Client: The target is a bacterial DUF2155 domain-containing protein.

Target sequence: MKFFKPLPTHCLFAVACLTGYLSGVSASFAQETTRLSNPVAVFSGLDKITGRITTFDVYIGETYQFGALQVTPRVCYSNSADEATRTDGFVEVNEITLDKKIKRIFTGWMFADSPGLNAVEHPIYDVWLKDCKQKSKVPAPQ

Starting minibinder: KIIIIITIHIYYLIIKSYVYSYYERLIERFERNIRRLKREGGNSRERRFIIRRLERAKERLEEAMERAMERMEALFLALMLIVLAA

Computed backbone of the complex, before any changes:
């Protein structure tokens, strides 16, 4: 005697709307930027006492001593040609204290286009990522 | 009692003058570095960033000097209260 009511027309419209919505959302995710992994990270360092600025190249995995800071880039990425430049790297920075102990003071991402976000802060020395590049005049490690 | 108070006050003034001179020399060096970088010109993003870093470091030195002066004054007053209570 009692039977299931037919599905209301509003349920069919709701399903059609959800399907259309999901299809539209899917179309907007197709954009990717090609990232280049570079073997050389370029840093700038500031000695706040002298006011001198130094630019230095460091191969990925190698450590450069800038004053009391030890700077080690782990990766350095850049965008491919002809796109908005985005250069970022993962960097570890240690401090050698006056009593010759080593203290990690920074580990994280540095962004060359926004150096103020993640610049290493030290009372005397500042270091930040300036660029990534494929070749350096500094001899490659053996 | 009066000799002790005068002696403590003289030491306070000497130490205060030494600490003030130490901070003023550092602040003046930062100011010179900032003036030099501004005089050299250029409007590169990196140069503006470096000038901001030096200005911020100078401000922190000024604040550290103020805190050092306040702490010295507080210690001087506390010592004077102890001497007067004795």
């Amino acid at each position: 005697m009692k039977f299931f009511k037919p599905l209301p027309t509003h349920c069919l419209f709701a399903v059609a709307c959800l399907t259309g919505y999901l299809s539209g959302v899917s179309a907007s995710f197709a954009q990717e930027t090609t990232r280049l992994s570079n073997p050389v990270a370029v840093f700038s360092g500031l000695d706040k006492i002298t006011g001198r600025i130094t630019t230095f190249d460091v191969y990925i995995g190698e450590t450069y001593q800038f004053g009391a800071l030890q700077v080690t880039p782990r990766v350095c990425y850049s965008n491919s040609a002809d796109e908005a430049t985005r250069t970022d790297g993962f960097v570890e920075v240690n401090e050698i204290t006056l009593d010759k102990k080593i203290k990690r003071i920074f580990t994280g991402w540095m962004f060359a286009d926004s150096p103020g976000l993640n610049a290493v802060e030290h009372p005397i020395y500042d270091v930040w990522l300036k660029d990534c590049k494929q070749k350096s005049k500094v001899p490659a490690p053996q | 009692k009066i000799i002790i108070i005068i002696t403590i006050h003289i030491y306070y003034l000497i130490i205060k003058s030494y600490v003030y001179s130490y901070y003023e020399r550092l602040i003046e060096r930062f100011e010179r570095n900032i003036r030099r970088l501004k005089r050299e010109g250029g409007n590169s993003r990196e140069r503006r960033f470096i000038i901001r870093r030096l200005e911020r470091a100078k401000e922190r030195l000024e604040e550290a000097m103020e805190r050092a002066m306040e702490r010295m004054e507080a210690l001087f007053l506390a010592l004077m209260l102890i001497v007067l209570a004795a």

Consultant: All structures and binding effects here are computed estimates, untested by experiment.

Client: Is binding gained or reduced with F30L/F49Y?

Consultant: Reduced, the predictions say. Binder Phe30 lies against target Lys48, and binder Phe49 against target Pro115, Gly116 and Trp128. A smaller side chain and an added hydroxyl may disturb that packing, but the new pose is uncertain. Neither swap is kept.

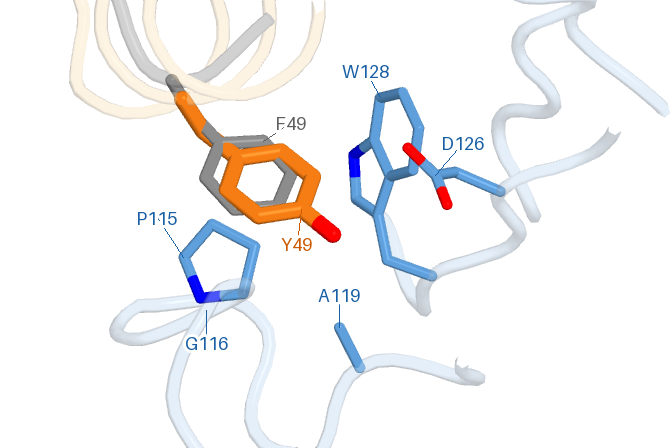
F49Y near target Pro115, Gly116 and Trp128, with the old side chain gray, the new orange and target residues blue. In every panel, a dashed line is a polar contact in that particular model; some don't hold up in repeat predictions, and the text doesn't count them.

Client: Characterise the binding outcome of R29N/R45V/E46K.

Consultant: Impaired binding is predicted. Originally, binder Arg29 touches target Ile49, binder Arg45 hydrogen-bonds to the target's Asp113 backbone, and binder Glu46 pairs with target Lys130. Lysine could turn that pairing into repulsion, though no reliable pose confirms it.

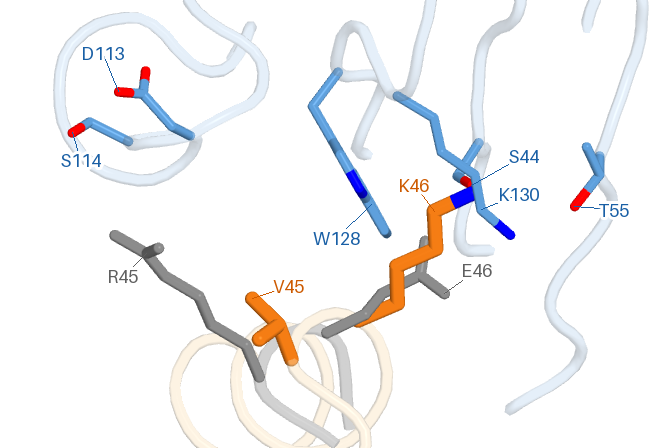
E46K/R45V overlaid on the earlier pose, near target Asp113 and Lys130.

Client: Evaluate the effect of R29E/A57K on affinity.

Consultant: Predicted affinity decreases, so the starting design stays. Binder Ala57 grazes target Lys48, where lysine would bring bulk and like charge. With the docking unresolved and binder Arg29 also replaced, that remains an inference.

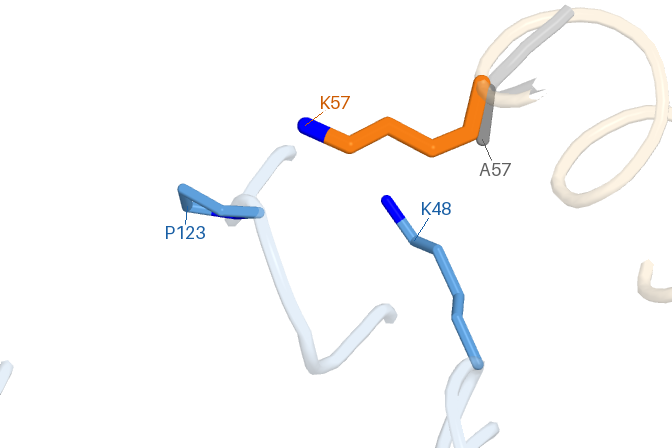
A57K overlaid on the earlier pose, near target Lys48 and Pro123.

Client: Is binding gained or reduced with L37Y/R60L/A64R?

Consultant: Gained, in the model, making this the best design so far. Binder Leu37 only brushes target Ile53, whereas tyrosine rests on target Gly51 and hydrogen-bonds to its backbone. Binder Arg29 also gains a hydrogen bond to the target's Ile49 backbone. These may outweigh losing binder Arg60's salt bridge to target Glu121. The new Leu60 and Arg64 make no lasting contact.

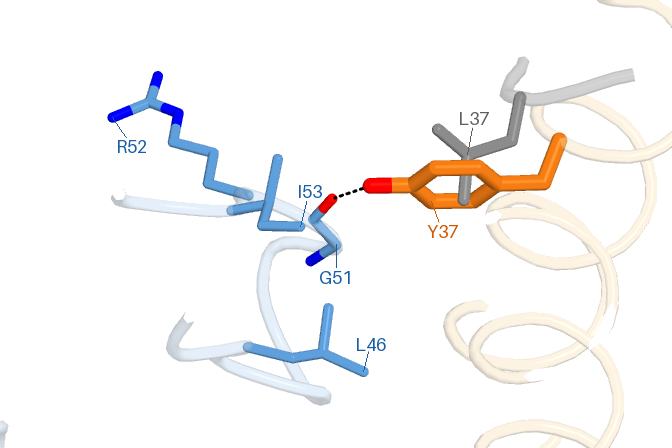
L37Y near target Gly51 and Ile53.

Client: Characterise the outcome of Y37P/R45Q/F49W/R53V.

Consultant: Severely impaired binding is predicted, with no dependable placement. Proline removes the hydrogen-bonding side chain of binder Tyr37 and may distort the first helix, while valine cannot reproduce binder Arg53's salt bridge to target Asp126.

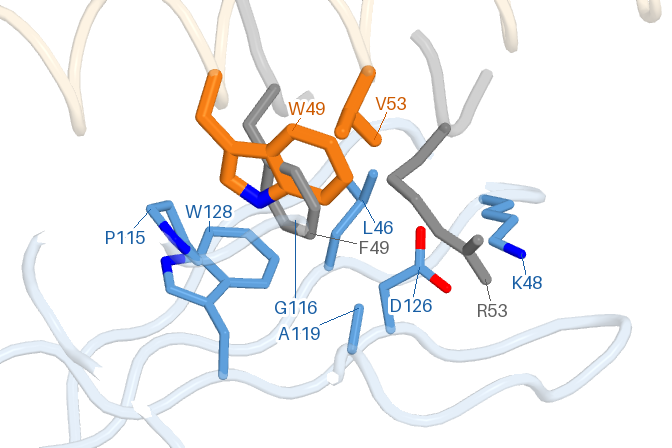
F49W/R53V near target Pro115, Asp126 and Trp128.

Client: How does E46Y/F49K affect affinity?

Consultant: Modelled affinity falls sharply. Binder Glu46, which hydrogen-bonds to target Ser44, is gone, and a charged chain replaces the ring against target Pro115 and Trp128. That nonpolar patch probably suits lysine poorly, although the new contacts are unknown.

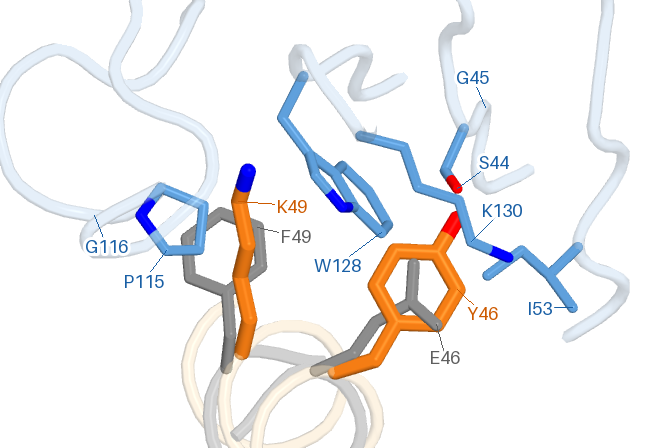
E46Y/F49K overlaid on the earlier pose, near target Ser44, Pro115 and Trp128.

Client: Is binding gained or reduced with E46K/R53S/L60M?

Consultant: Reduced, by prediction, and the pose is unsettled. Serine is short and uncharged, so losing binder Arg53's pairing with target Asp126 plausibly contributes, as may the charge reversal at binder position 46.

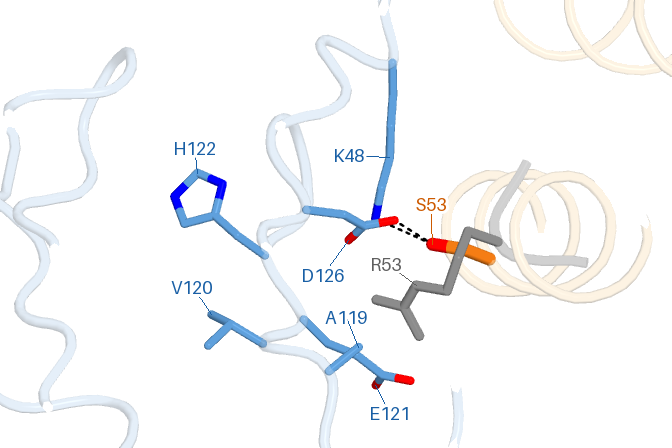
R53S near target Lys48 and Asp126.

Client: Characterise the outcome of N33G/A57I.

Consultant: Impaired binding is expected. Binder Asn33 hydrogen-bonds to the target backbone at Lys48 and Ile49, and glycine has no side chain to do so. Isoleucine might also crowd target Lys48, but the variant cannot be placed reliably.

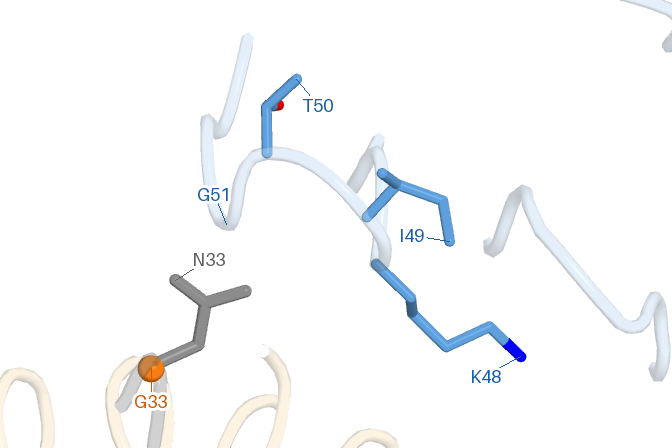
N33G overlaid on the earlier pose, near target Lys48, Ile49 and Gly51.

Client: Evaluate the effect of N33S/Y37Q/E46F/L60Y on affinity.

Consultant: Computed affinity drops greatly. Binder Asn33 and Tyr37 both hold the target backbone between Lys48 and Gly51, so replacing them together may loosen that grip. No clear pose emerges, and no single swap can be blamed.

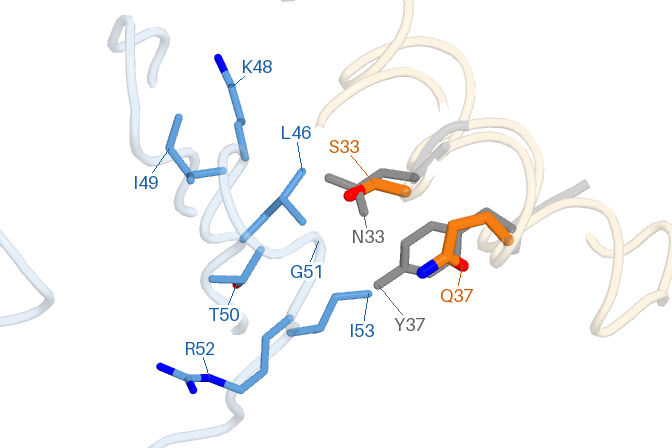
N33S/Y37Q near target Lys48, Ile49 and Gly51.

Client: Is binding gained or reduced with F30S/R36M/F49Q/R53K?

Consultant: Greatly reduced, in the prediction. The binder trades the packing rings of Phe30 and Phe49 for polar groups, and loses Arg36, which bonds to the target's Gly51 backbone. Less buried nonpolar surface is a plausible cause, though the geometry is uncertain.

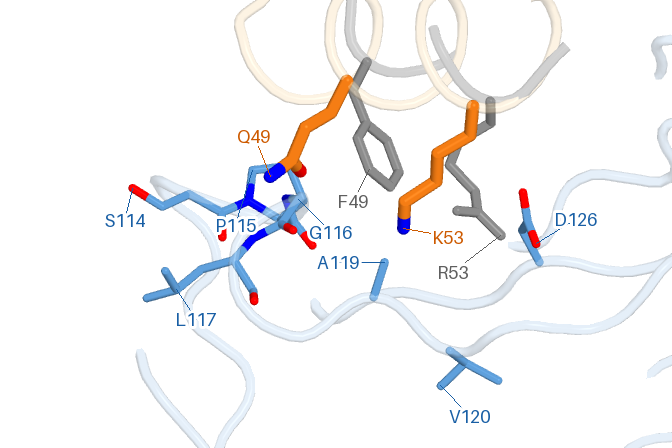
R53K/F49Q overlaid on the earlier pose, near target Pro115 and Asp126.

Client: Characterise the outcome of Y37V/R53Q/R56L/L60F.

Consultant: Predicted binding is impaired, without a trustworthy pose. Binder Arg53 and Arg56 pair with target Asp126 and Glu121 respectively, and neutral replacements may leave those acids unpartnered. Valine also lacks binder Tyr37's hydroxyl. The L37Y/R60L/A64R variant remains the best design so far.

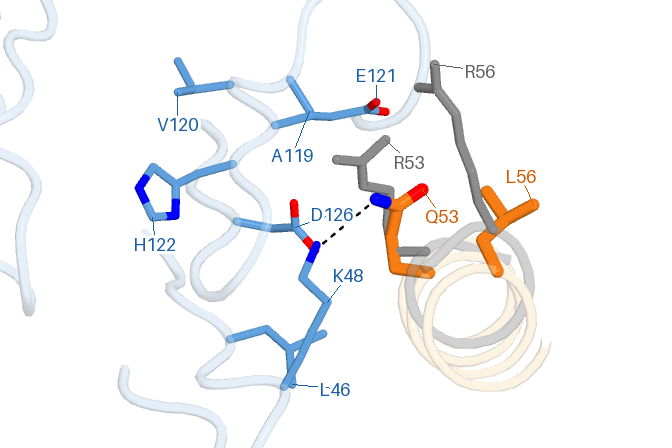
R53Q/R56L near target Glu121 and Asp126.

Client: What does F30I/E46F do to affinity?

Consultant: Predicted affinity increases, and both swaps are kept. Binder Ile30 preserves the packing against target Lys48 and Ile49. Binder Phe46 exchanges a hydrogen bond to target Ser44 for contact with target Ile53 and Trp128, nonpolar partners that probably suit its ring. The binder's Leu26, Ala57 and Leu60 now meet target Ile49, Pro123 and His122 respectively, while binder Tyr37 loses its packing against target Gly51.

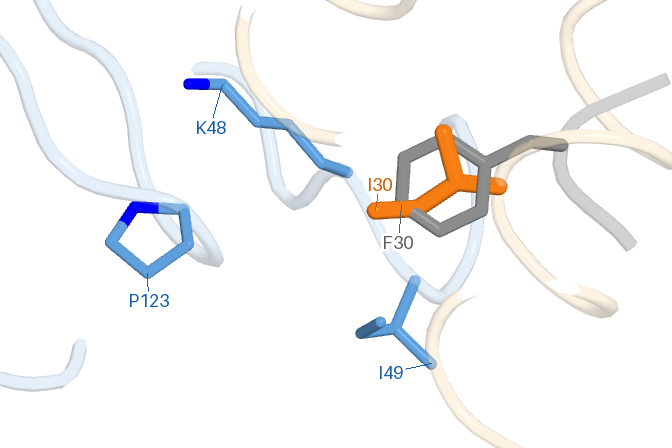
F30I near target Lys48 and Ile49.

Client: Is binding gained or reduced with Y18E/R32E/A57G/E70A?

Consultant: Gained, as modelled, and all four carry forward. Only binder position 57 touches the target: alanine presses on target Lys48 and Pro123, while glycine just skims them and His122. Binder Leu54 gains contact with target Leu46, and binder Leu61 with target Ile124, though binder Phe46 leaves target Trp128. Removing the methyl may let the second helix settle closer, but the other swaps could contribute.

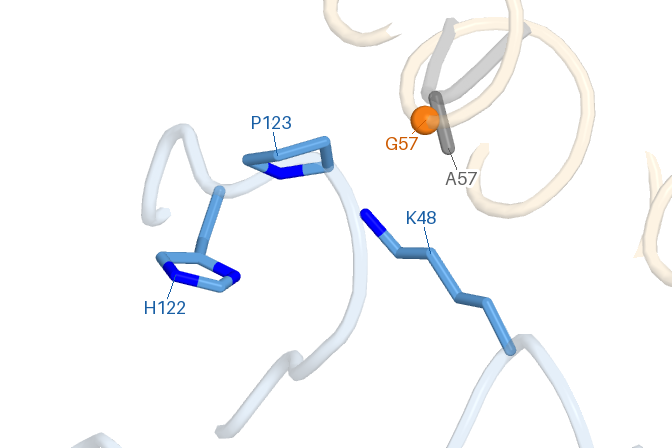
A57G near target Lys48, His122 and Pro123.

Client: Characterise the outcome of R29K/R45P/I50V/R64Y.

Consultant: Essentially unchanged binding is predicted, so none is kept. Binder Lys29 still meets target Ile49, and binder position 45 still has no lasting partner. Binder Val50 loses target Trp128 as binder Phe46 regains it, perhaps compensating. Binder Tyr64 stays against target Pro123 but gives up arginine's salt bridge to target Glu95.

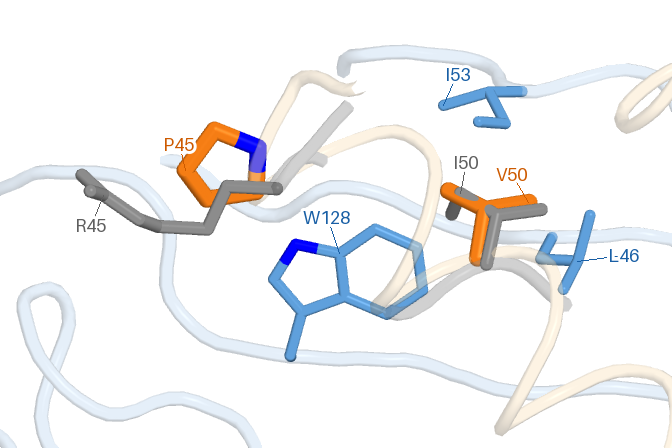
I50V/R45P with target Leu46, Ile53 and Trp128.

Client: Evaluate the effect of V19I/I50V/R53K on affinity.

Consultant: There is no discernible effect on computed affinity, and the swaps are dropped. Binder Lys53 keeps the salt bridge to target Asp126, suggesting that charge matters most there. Binder Val50 touches target Leu46 and Ile53, ceding target Trp128 to binder Phe46. Binder position 19 stays out of contact.

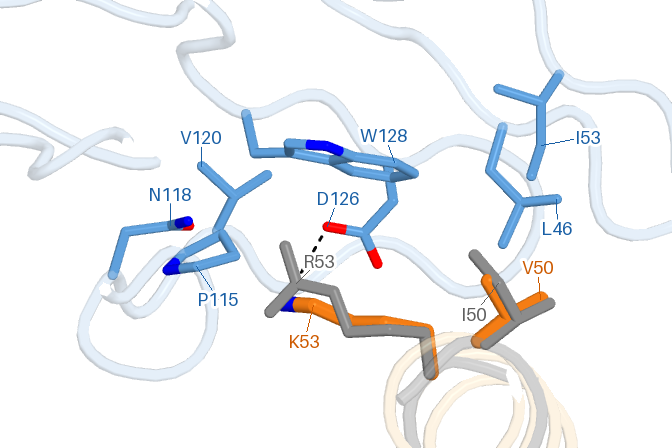
R53K/I50V near target Leu46, Ile53 and Asp126.

Client: Is binding gained or reduced with R29S/R53A/R56F/G57M?

Consultant: Much reduced, by prediction. The binder loses the arginines that pair with target Asp126 and Glu121, and methionine may crowd target Lys48 and Pro123 where glycine fits. Both explanations are tentative, since the docking is unclear.

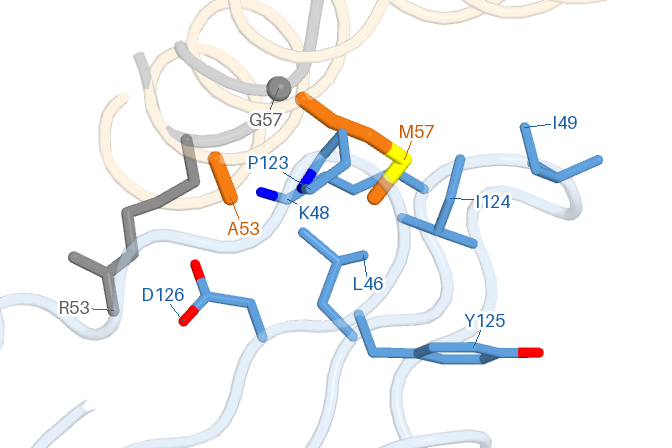
R53A/G57M overlaid on the earlier pose, near target Lys48, Pro123 and Asp126.

Client: Characterise the outcome of R36K/I50M/G57A/L61F.

Consultant: Strongly impaired binding is predicted. Binder Ile50 fits against target Ile53 and Trp128, and binder Leu61 against target Pro123 and Ile124. Reshaping both while restoring the binder's Ala57 may spoil a close fit, but no settled pose explains why such mild swaps cost so much.

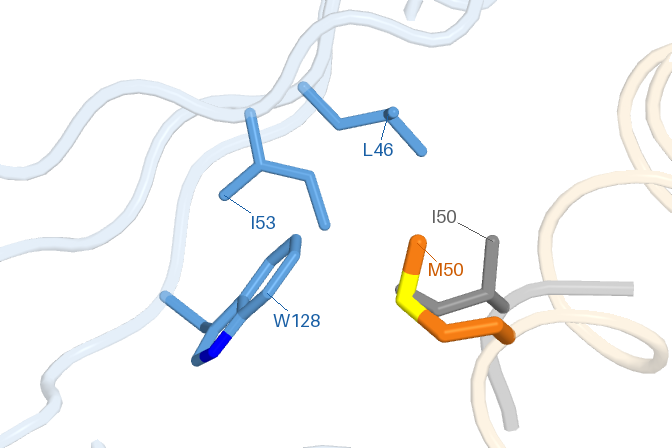
I50M near target Leu46, Ile53 and Trp128.

Client: How does R53K/L81A affect affinity?

Consultant: Expected affinity hardly moves, so neither is adopted. Binder Lys53 loses arginine's contact with target Ala119 but retains the salt bridge to target Asp126. Binder position 81 has no stable target contact either way.

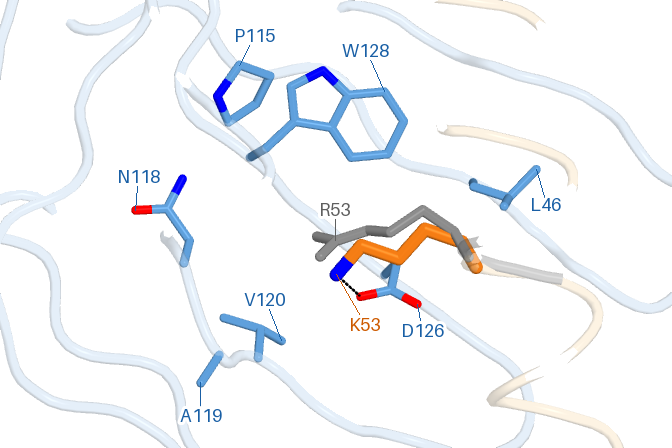
R53K near target Ala119 and Asp126.

Client: Is binding gained or reduced with N43D/R53K?

Consultant: Neither; predicted binding is about the same, and both are left out. Binder loop position 43 does not engage the target. Binder Lys53 again pairs with target Asp126, and binder Phe46 recovers target Trp128 without evident benefit.

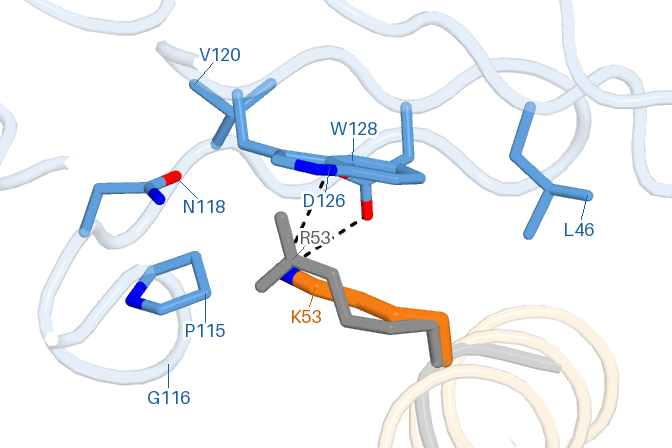
R53K near target Asp126 and Trp128.

Client: Which design is best overall?

Consultant: The one combining L37Y/R60L/A64R, F30I/E46F and Y18E/R32E/A57G/E70A. It is predicted to bind far better than the start, with a confidently modelled interface.

Its sequence: KIIIIITIHIYYLIIKSEVYSYYERLIERIEENIRRYKREGGNSRFRRFIIRRLERGKELLEERMERAMARMEALFLALMLIVLAA

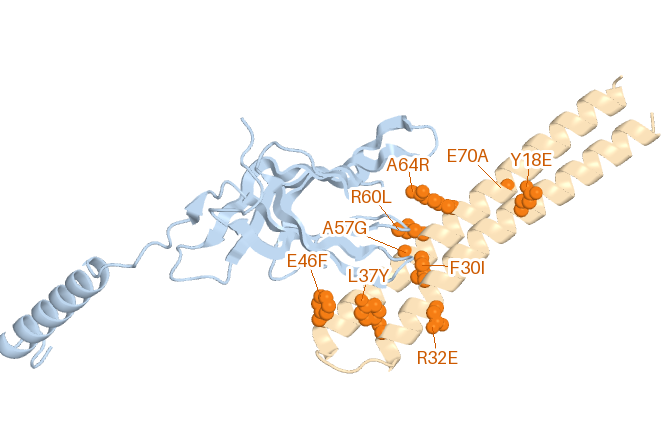
The final complex, target pale blue and binder pale orange, with side chains changed from the start as orange spheres.

Client: What does this target want from a binder?

Consultant: On the binder's first helix, the predictions favor Asn33 and Tyr37 for hydrogen bonds to the target backbone at Lys48, Ile49 and Gly51, with binder Leu26, Arg29 and Ile30 covering target Ile49.

On the second helix, they favor nonpolar Phe46, Phe49, Ile50 and Leu54 over the target's Leu46, Ile53, Pro115 and Trp128, and binder Leu60 and Leu61 around target Pro123. Binder position 53 suits arginine or lysine opposite target Asp126, and binder Arg56 complements target Glu121. Binder Arg64's bridge to target Glu95 seems dispensable, while binder position 57 appears best kept tiny.

They disfavor binders with bulk at 57, neutral residues at 53, or replacements for Asn33, Tyr37 or Phe49. Every swap comes with others, however, so each single-position preference is an inference.